Designing a minibinder for a carboxymuconolactone decarboxylase-like protein

This site asks a binder to satisfy two kinds of chemistry at once. Its mostly helical surface mixes leucine, valine and alanine with hydroxyl groups and charged side chains. Covering the nonpolar parts releases water, but burying their polar neighbours is costly unless they find new partners.

The target is a carboxymuconolactone decarboxylase-like domain-containing protein from Actinomycetes, and the binder is a helical protein of 64 residues. All structures and binding effects here are computed predictions, not measurements.

Target sequence: MGADMAKTKNAEQSITGLAQGDPDILETLTRMTEGTLERSGLDEKTFMLVRIAALVASDAAPVSYLANLGIAAETGLNLDQVVGTMVAVAPVVGTARITSAASNMTRAGVLGEKLREADLASAR

Starting binder: NDEDIFKVFKKLLKKGNPEELIGMTIEEIIEFVKEYGKDLDDENFPQVLIQFIQYVKLLRMIKQ

Each candidate is made from, and compared with, the working design, meaning the best so far. Mutations are always in the binder, and target residues are marked as such.

1. What verdict would you give Phe9 to Leu, Ile30 to Gln, Lys57 to Arg and Met61 to Phe? Phe9 covers target Val63, Leu66 and Ala67, Ile30 meets target Pro23 and Leu26, Lys57 pairs with target Glu27 and Glu34, and Met61 reaches target Leu37 and Phe47. Result: Unfavourable; predicted binding drops sharply. No reliable bound arrangement emerges, so contacts cannot explain the loss. The starting binder remains the working design.

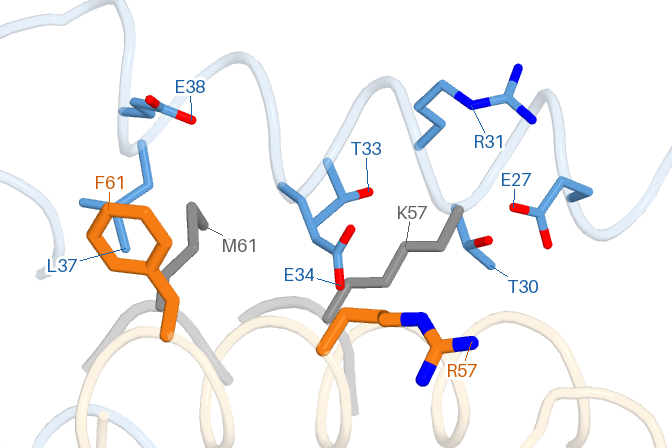
Lys57 to Arg and Met61 to Phe near target Glu27, Glu34 and Leu37, with old side chains gray, new ones orange and target residues blue. Here and below, any dashes link polar atoms that lie close in one sampled model; the text counts only contacts that most of the models share.

2. How do Ile5 to Phe, Phe9 to Met and Ile30 to Arg compare with the working design? Ile5 and Phe9 share target Val63, while Ile30 rests on target Pro23 and Leu26. Result: The candidate probably underperforms by a wide margin. Phe5 keeps its contact, but Met9 loses target Leu66 and Ala67, and Arg30 turns to the backbone of target Gly21. Reduced nonpolar coverage is a plausible cause.

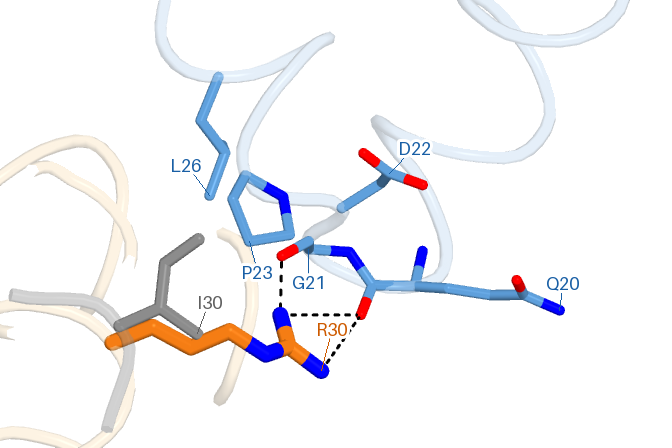
Ile30 to Arg near target Gly21, Pro23 and Leu26.

3. Are Glu27 to Ser, Ile29 to Leu, Gln51 to Glu and Lys63 to Arg an improvement? Binder Glu27 touches target Pro23, Ile29 has no lasting contact, Gln51 hydrogen-bonds to target Ser64, and Lys63 pairs with target Glu74. Result: Yes, a predicted improvement, and all four are carried forward. Glu51 keeps its hydrogen bond and adds packing against target Ser64, Arg63 keeps the salt bridge, and Ser27 only grazes the target. These modest shifts single out no cause.

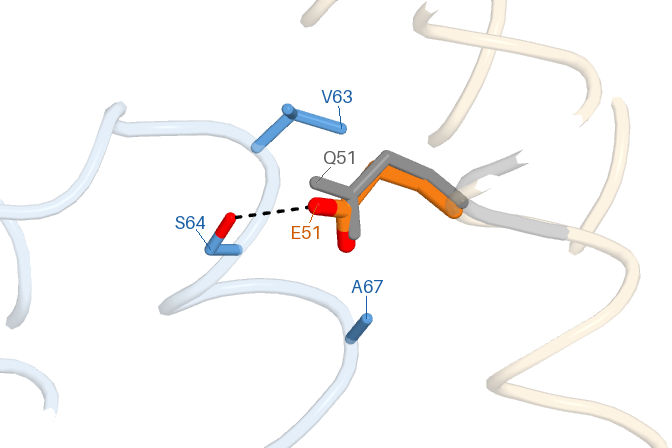
Gln51 to Glu near target Val63, Ser64 and Ala67.

4. Would Asp2 to Asn and Lys57 to Leu hurt binding? Asp2 touches target Pro62, while Lys57 bonds to target Glu27, Thr30 and Glu34. Result: Yes, they are predicted to hurt. Asn2 makes only glancing contact, and Leu57 simply rests on target Thr30. Giving up polar bonds without forming others may explain the decline.

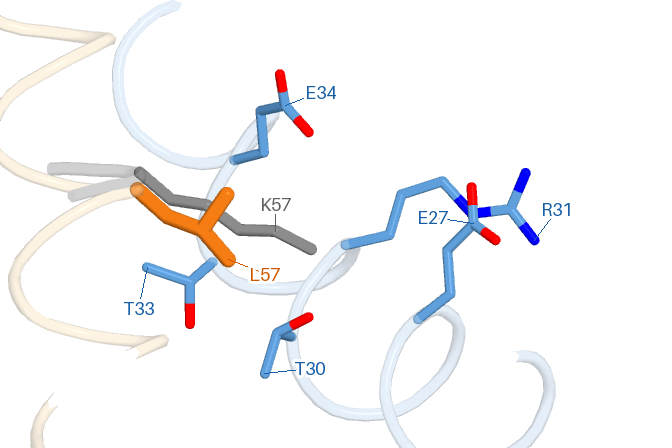
Lys57 to Leu near target Glu27, Thr30 and Glu34.

5. How would you describe the impact of Asp2 to Gly, Ile30 to Arg, Gln47 to Leu and Lys57 to Tyr? In order, the old residues touch target Pro62, cover target Pro23 and Leu26, graze target Val63, and pair with target Glu27 and Glu34. Result: Strongly negative, most likely. Gly2 and Leu47 hold no contact, Arg30 bonds to the backbone of target Gln20, and Tyr57 lies against target Thr30 and Glu34. A backbone bond seems poor compensation for the lost packing and salt bridges.

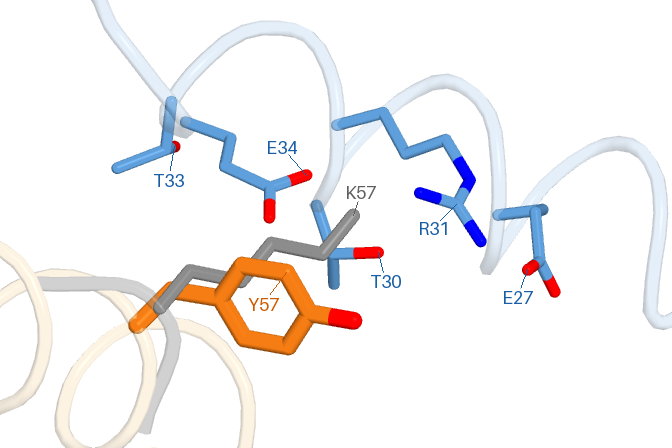
Lys57 to Tyr near target Thr30 and Glu34.

6. What do Pro18 to Lys, Gln54 to Glu and Lys57 to Thr mean for target engagement? Pro18 has no partner, Gln54 hydrogen-bonds to target Thr33, and Lys57 pairs with target Glu27 and Glu34. Result: Probably stronger engagement, and all three join the working design. Lys18 forms a salt bridge with target Glu74, Glu54 adds one with target Arg51, and Thr57 sits against target Thr30 and Thr33. The new charge pairs may outweigh those surrendered.

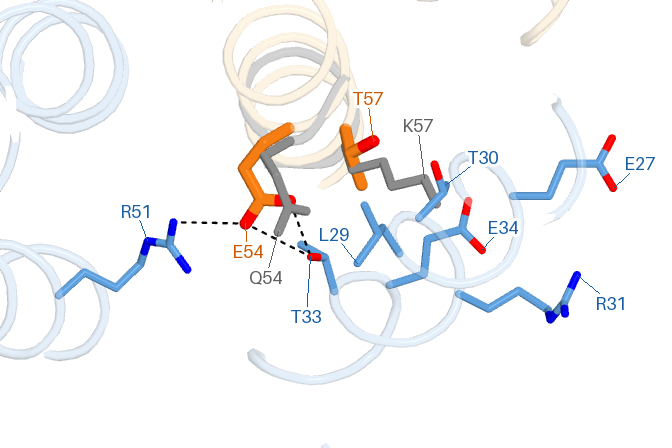
Lys57 to Thr and Gln54 to Glu near target Thr30, Thr33 and Arg51.

7. What is your verdict on Phe6 to Asp, Ile30 to Gln, Glu51 to Asn and Ile62 to Lys? Phe6 covers target Pro62, Leu66 and Arg107, Ile30 meets target Pro23 and Leu26, Glu51 bonds to target Ser64, and Ile62 touches target Glu44, Glu74 and Thr75. Result: Unfavourable; computed binding falls steeply. Asp6 retains only target Leu66, although Gln30 gains a backbone bond and Lys62 pairs with target Glu44. Replacing three nonpolar side chains probably costs more than these bonds return.

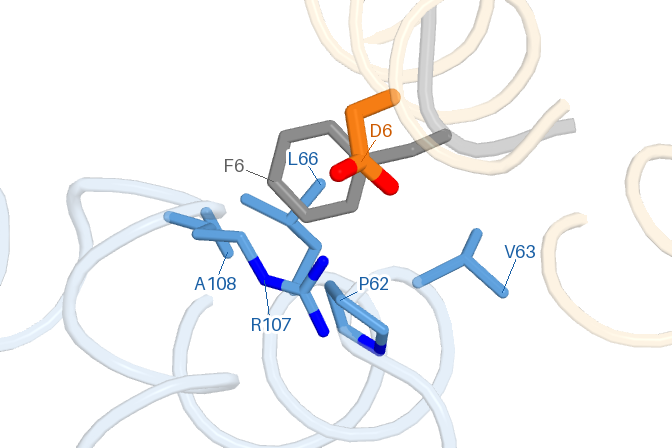
Phe6 to Asp near target Pro62, Leu66 and Arg107.

8. How do Pro46 to Phe, Gln47 to Tyr and Glu54 to Asn measure up? Pro46 touches target Ala19, Gln47 meets target Val63, and Glu54 bonds to target Thr33 and Arg51. Result: They probably underperform the working design. Phe46 adds target Leu18 and Tyr47 keeps its contact, but the shorter, uncharged Asn54 loses both polar bonds, which is the likeliest cost.

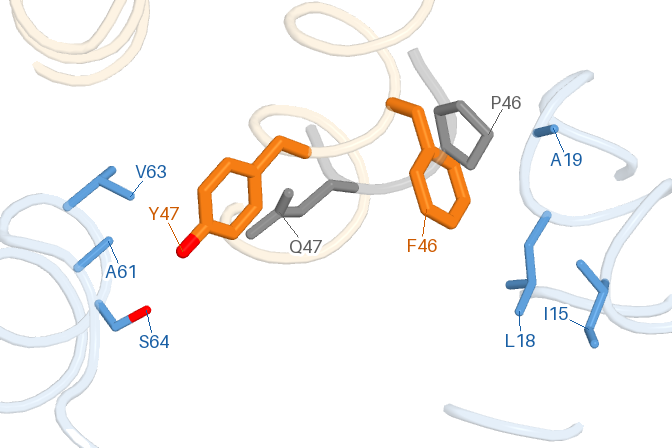
Pro46 to Phe and Gln47 to Tyr near target Leu18, Ala19 and Val63.

9. Do Ile26 to Val, Asp42 to Thr and Tyr55 to Phe improve the design? Ile26 meets target Leu26, Asp42 grazes target Ala19, and Tyr55 covers target Ala67 and Ile71. Result: No, a predicted step backward. Val26 and Phe55 keep those partners, while Thr42 has none and binder Leu13 leaves target Leu66. The contacts offer no clear explanation.

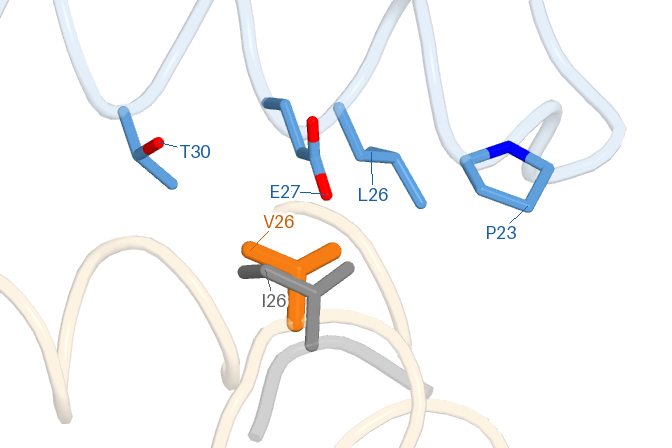
Ile26 to Val near target Leu26 and Glu27.

10. Would Phe6 to Val and Ile26 to Asn hurt binding? Phe6 lies against target Pro62, Leu66 and Arg107, and Ile26 against target Leu26. Result: No, they are expected to help, and both are carried forward. Val6 fits against target Pro62, Val63 and Ala108, and Asn26 hydrogen-bonds to target Thr30. Binder Asp2 also pairs with target Arg107, and Lys10 bonds to the backbone of target Ala108. The smaller valine may let the first helix settle better, though its effect is not isolated.

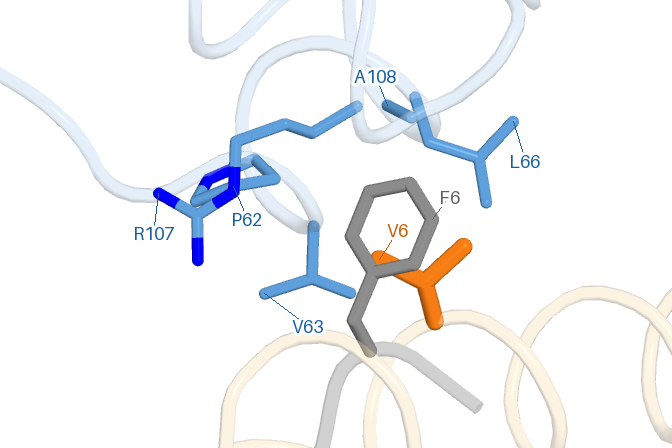
Phe6 to Val near target Pro62, Val63 and Ala108.

11. What impact do Val6 to Tyr, Lys14 to Leu and Asn17 to Tyr have? Only Val6 has regular partners, target Pro62, Val63 and Ala108. Result: Negative, most likely. Tyr6 spreads to target Leu66, Arg107 and Leu111, while binder Asp2 loses its salt bridge. Leu14 and Tyr17 add little contact. A large ring at position 6 may disturb the seating of the helix.

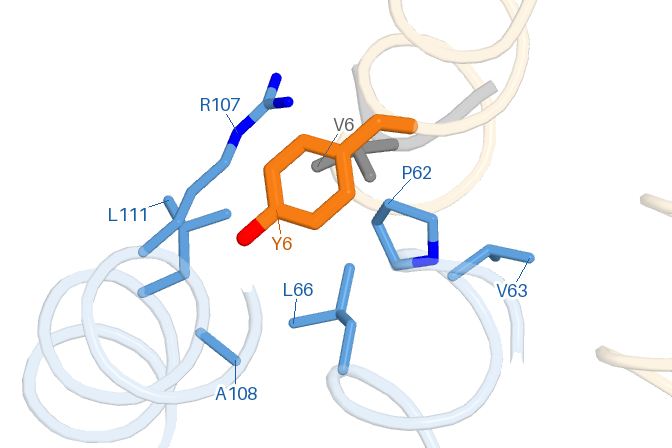
Val6 to Tyr near target Pro62, Arg107 and Leu111.

12. What happens to engagement with Asn17 to Ser and Ile62 to Val? Asn17 sits in a loop without a partner, and Ile62 touches target Glu44, Glu74 and Thr75. Result: Probably no change, so the working design stays. Ser17 remains free and Val62 meets target Glu44, Ile71 and Thr75, suggesting that a slightly smaller branched side chain suffices.

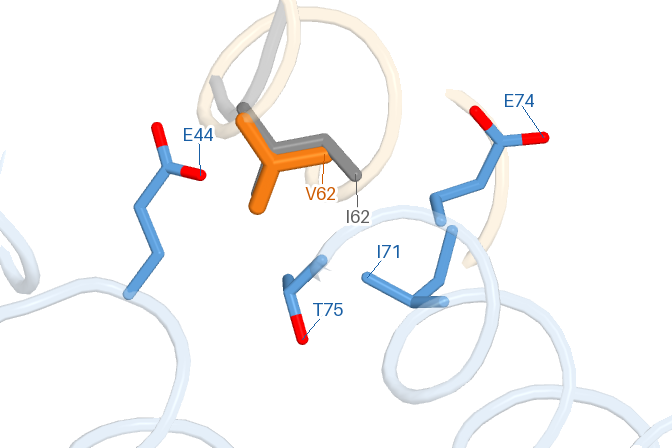
Ile62 to Val near target Glu44, Ile71 and Thr75.

13. How would you judge Ile5 to Phe, Lys18 to Arg, Glu51 to Gln and Ile62 to Ala? The old residues' partners include target Val63, Glu74, Ser64 and Thr75, respectively. Result: Unfavourable; modelled binding is much weaker. The first three positions keep those partners, but Ala62 hardly reaches the target, and neighbouring Arg63 loses its salt bridge to target Glu74. Alanine may be too small to anchor this helix end.

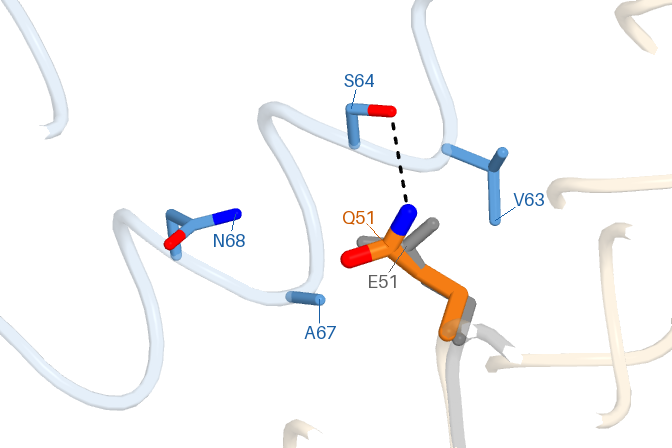
Glu51 to Gln near target Val63, Ser64 and Ala67.

14. How do Lys10 to Phe, Asn17 to Asp, Leu49 to Phe and Leu58 to Trp compare with the working design? Lys10 bonds to the backbone of target Ala108, Asn17 and Leu49 make little or no contact, and Leu58 sits among target Thr33, Arg51 and Ile71. Result: They probably underperform it badly. Trp58 adds target Leu37 and Phe47, but Phe10 shifts to target Leu115 and Arg116, and the hydrogen bonds from positions 10 and 26 disappear. The extra bulk may displace the binder.

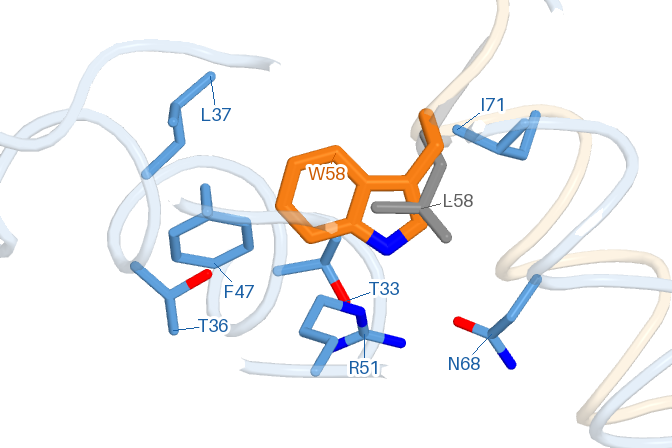
Leu58 to Trp near target Thr33, Phe47, Arg51 and Ile71.

15. Are Asn17 to Ser, Lys18 to Pro, Asn26 to Leu and Glu51 to Gln an improvement? Asn17 is free, while the others bond to target Glu74, Thr30 and Ser64, respectively. Result: No, predicted binding is roughly equal, and none is kept. Pro18 loses the salt bridge, binder Leu26 trades its hydrogen bond for packing against target Leu26 and Glu27, and Gln51 keeps its contacts. Neither lost bond appears essential, nor does the charge at position 51.

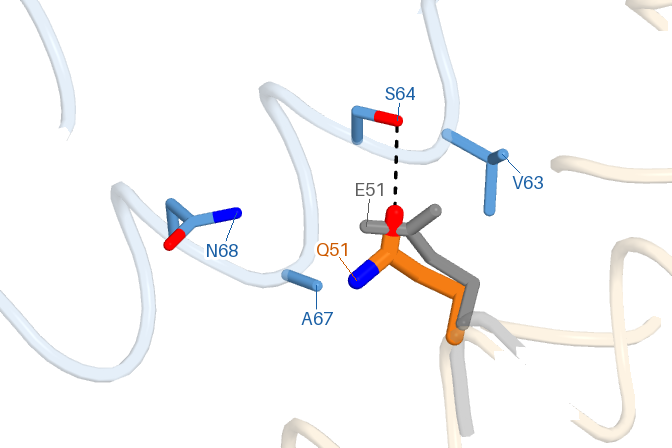
Glu51 to Gln beside target Ser64, Ala67 and Asn68.

16. Would Gly16 to Lys, Pro46 to Ile and Thr57 to Val hurt binding? Gly16 has no partner, Pro46 touches target Ile15 and Ala19, and Thr57 meets target Thr30 and Thr33. Result: No, little effect is predicted, and the working design stands. Ile46 touches target Leu18 and Ala19, and Val57 adds target Glu34. Valine resembles threonine in shape, so the hydroxyl may matter little.

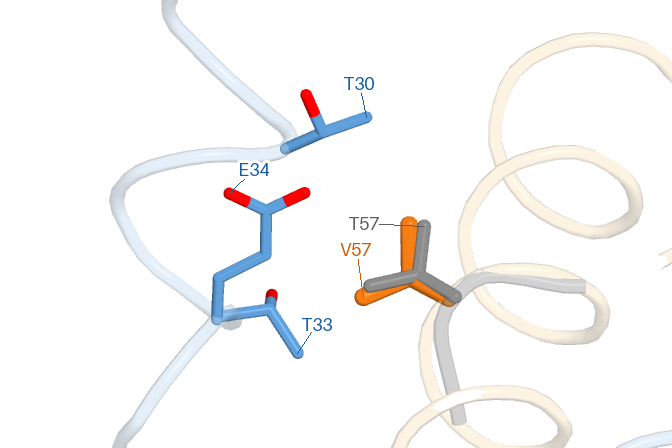
Thr57 to Val near target Thr30, Thr33 and Glu34.

17. How would you describe the impact of Ile50 to His, Glu51 to Gln, Ile53 to Tyr and Leu59 to His? Ile50 meets target Leu18, Glu51 bonds to target Ser64, Ile53 grazes target Thr30, and Leu59 covers target Ile71 and Glu74. Result: Strongly negative, most likely. His50 loses target Leu18, although Tyr53 reaches target Leu26 and His59 keeps its partners. Polar histidine rings may suit these largely nonpolar spots poorly.

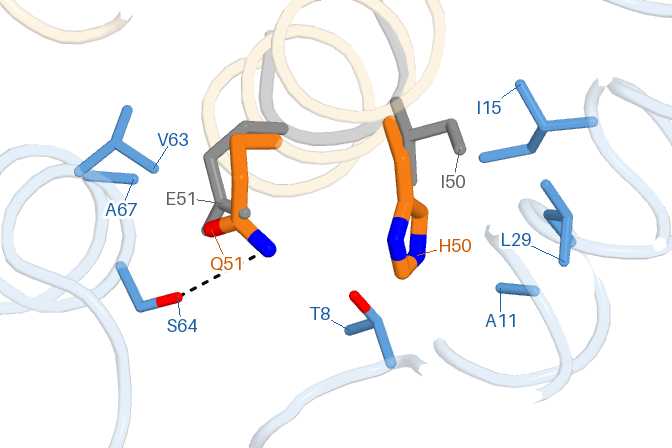
Glu51 to Gln and Ile50 to His near target Ile15, Leu29 and Ser64.

18. What do Gln47 to His and Ile62 to Val do to engagement? Gln47 touches target Val63, and Ile62 meets target Glu44, Glu74 and Thr75. Result: Probably no change, and neither is adopted. His47 loses its contact, which therefore seems dispensable, and Val62 again exchanges target Glu74 for target Ile71.

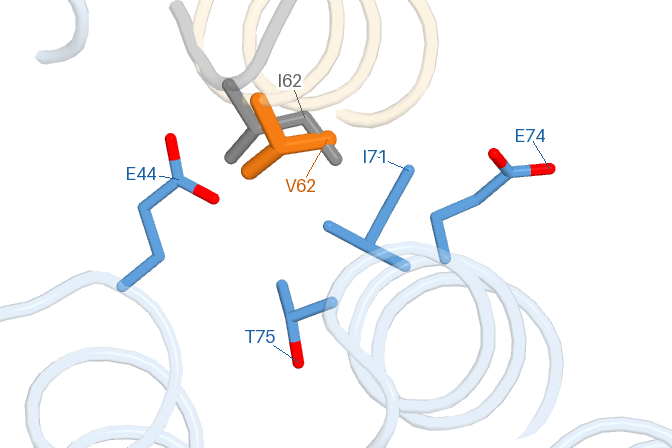
Ile62 to Val beside target Ile71, Glu74 and Thr75.

19. What verdict would you give Ile50 to Trp and Tyr55 to Gln? Ile50 touches target Leu18, and Tyr55 covers target Ala67 and Ile71. Result: Unfavourable; predicted binding goes down. Trp50 adds target Leu26 and Leu29, and Gln55 adds a bond to the backbone of target Ala67. These gains do not explain the decline, which may reflect crowding or loss of the tyrosine ring.

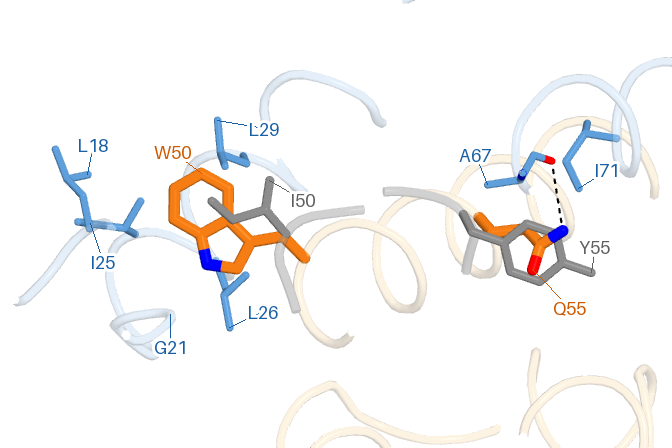
Tyr55 to Gln and Ile50 to Trp near target Leu18, Leu29, Ala67 and Ile71.

The best design overall is candidate 10, which also carries the mutations of candidates 3 and 6. It is predicted to bind far better than the start, with a confidently modelled interface.

Final binder: NDEDIVKVFKKLLKKGNKEELIGMTNSELIEFVKEYGKDLDDENFPQVLIEFIEYVTLLRMIRQ

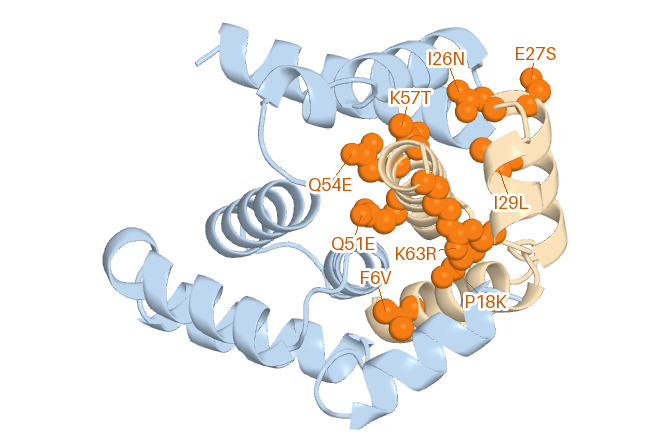
The final complex, with the target pale blue, the binder pale orange and side chains that differ from the start as orange spheres.

The predictions favour an interface carried by the binder's first and fourth helices. On the first, Ile5, a compact Val6 and aromatic Phe9 cover the nonpolar patch around target Val63, flanked by polar bonds from Asp2 and Lys10. On the fourth, Tyr55 and medium-sized nonpolar residues at 50, 58, 59, 61 and 62 supply the packing, with either isoleucine or valine serving at 62. Ile30, on the third helix, covers target Leu26.

Among polar residues, the predictions favour glutamate at 54 for target Arg51 and Thr33, glutamate or glutamine at 51 for target Ser64, and a positive charge at 63 for target Glu74. Alongside Glu54, threonine or valine suits position 57. They disfavour polar replacements at 30, aspartate or tyrosine at 6, alanine or lysine at 62, bulky rings at 50 and 58, and removal of Phe9 or Tyr55. Because these mutations come in groups, each preference is an inference, but added contacts alone repeatedly fail to improve predicted binding.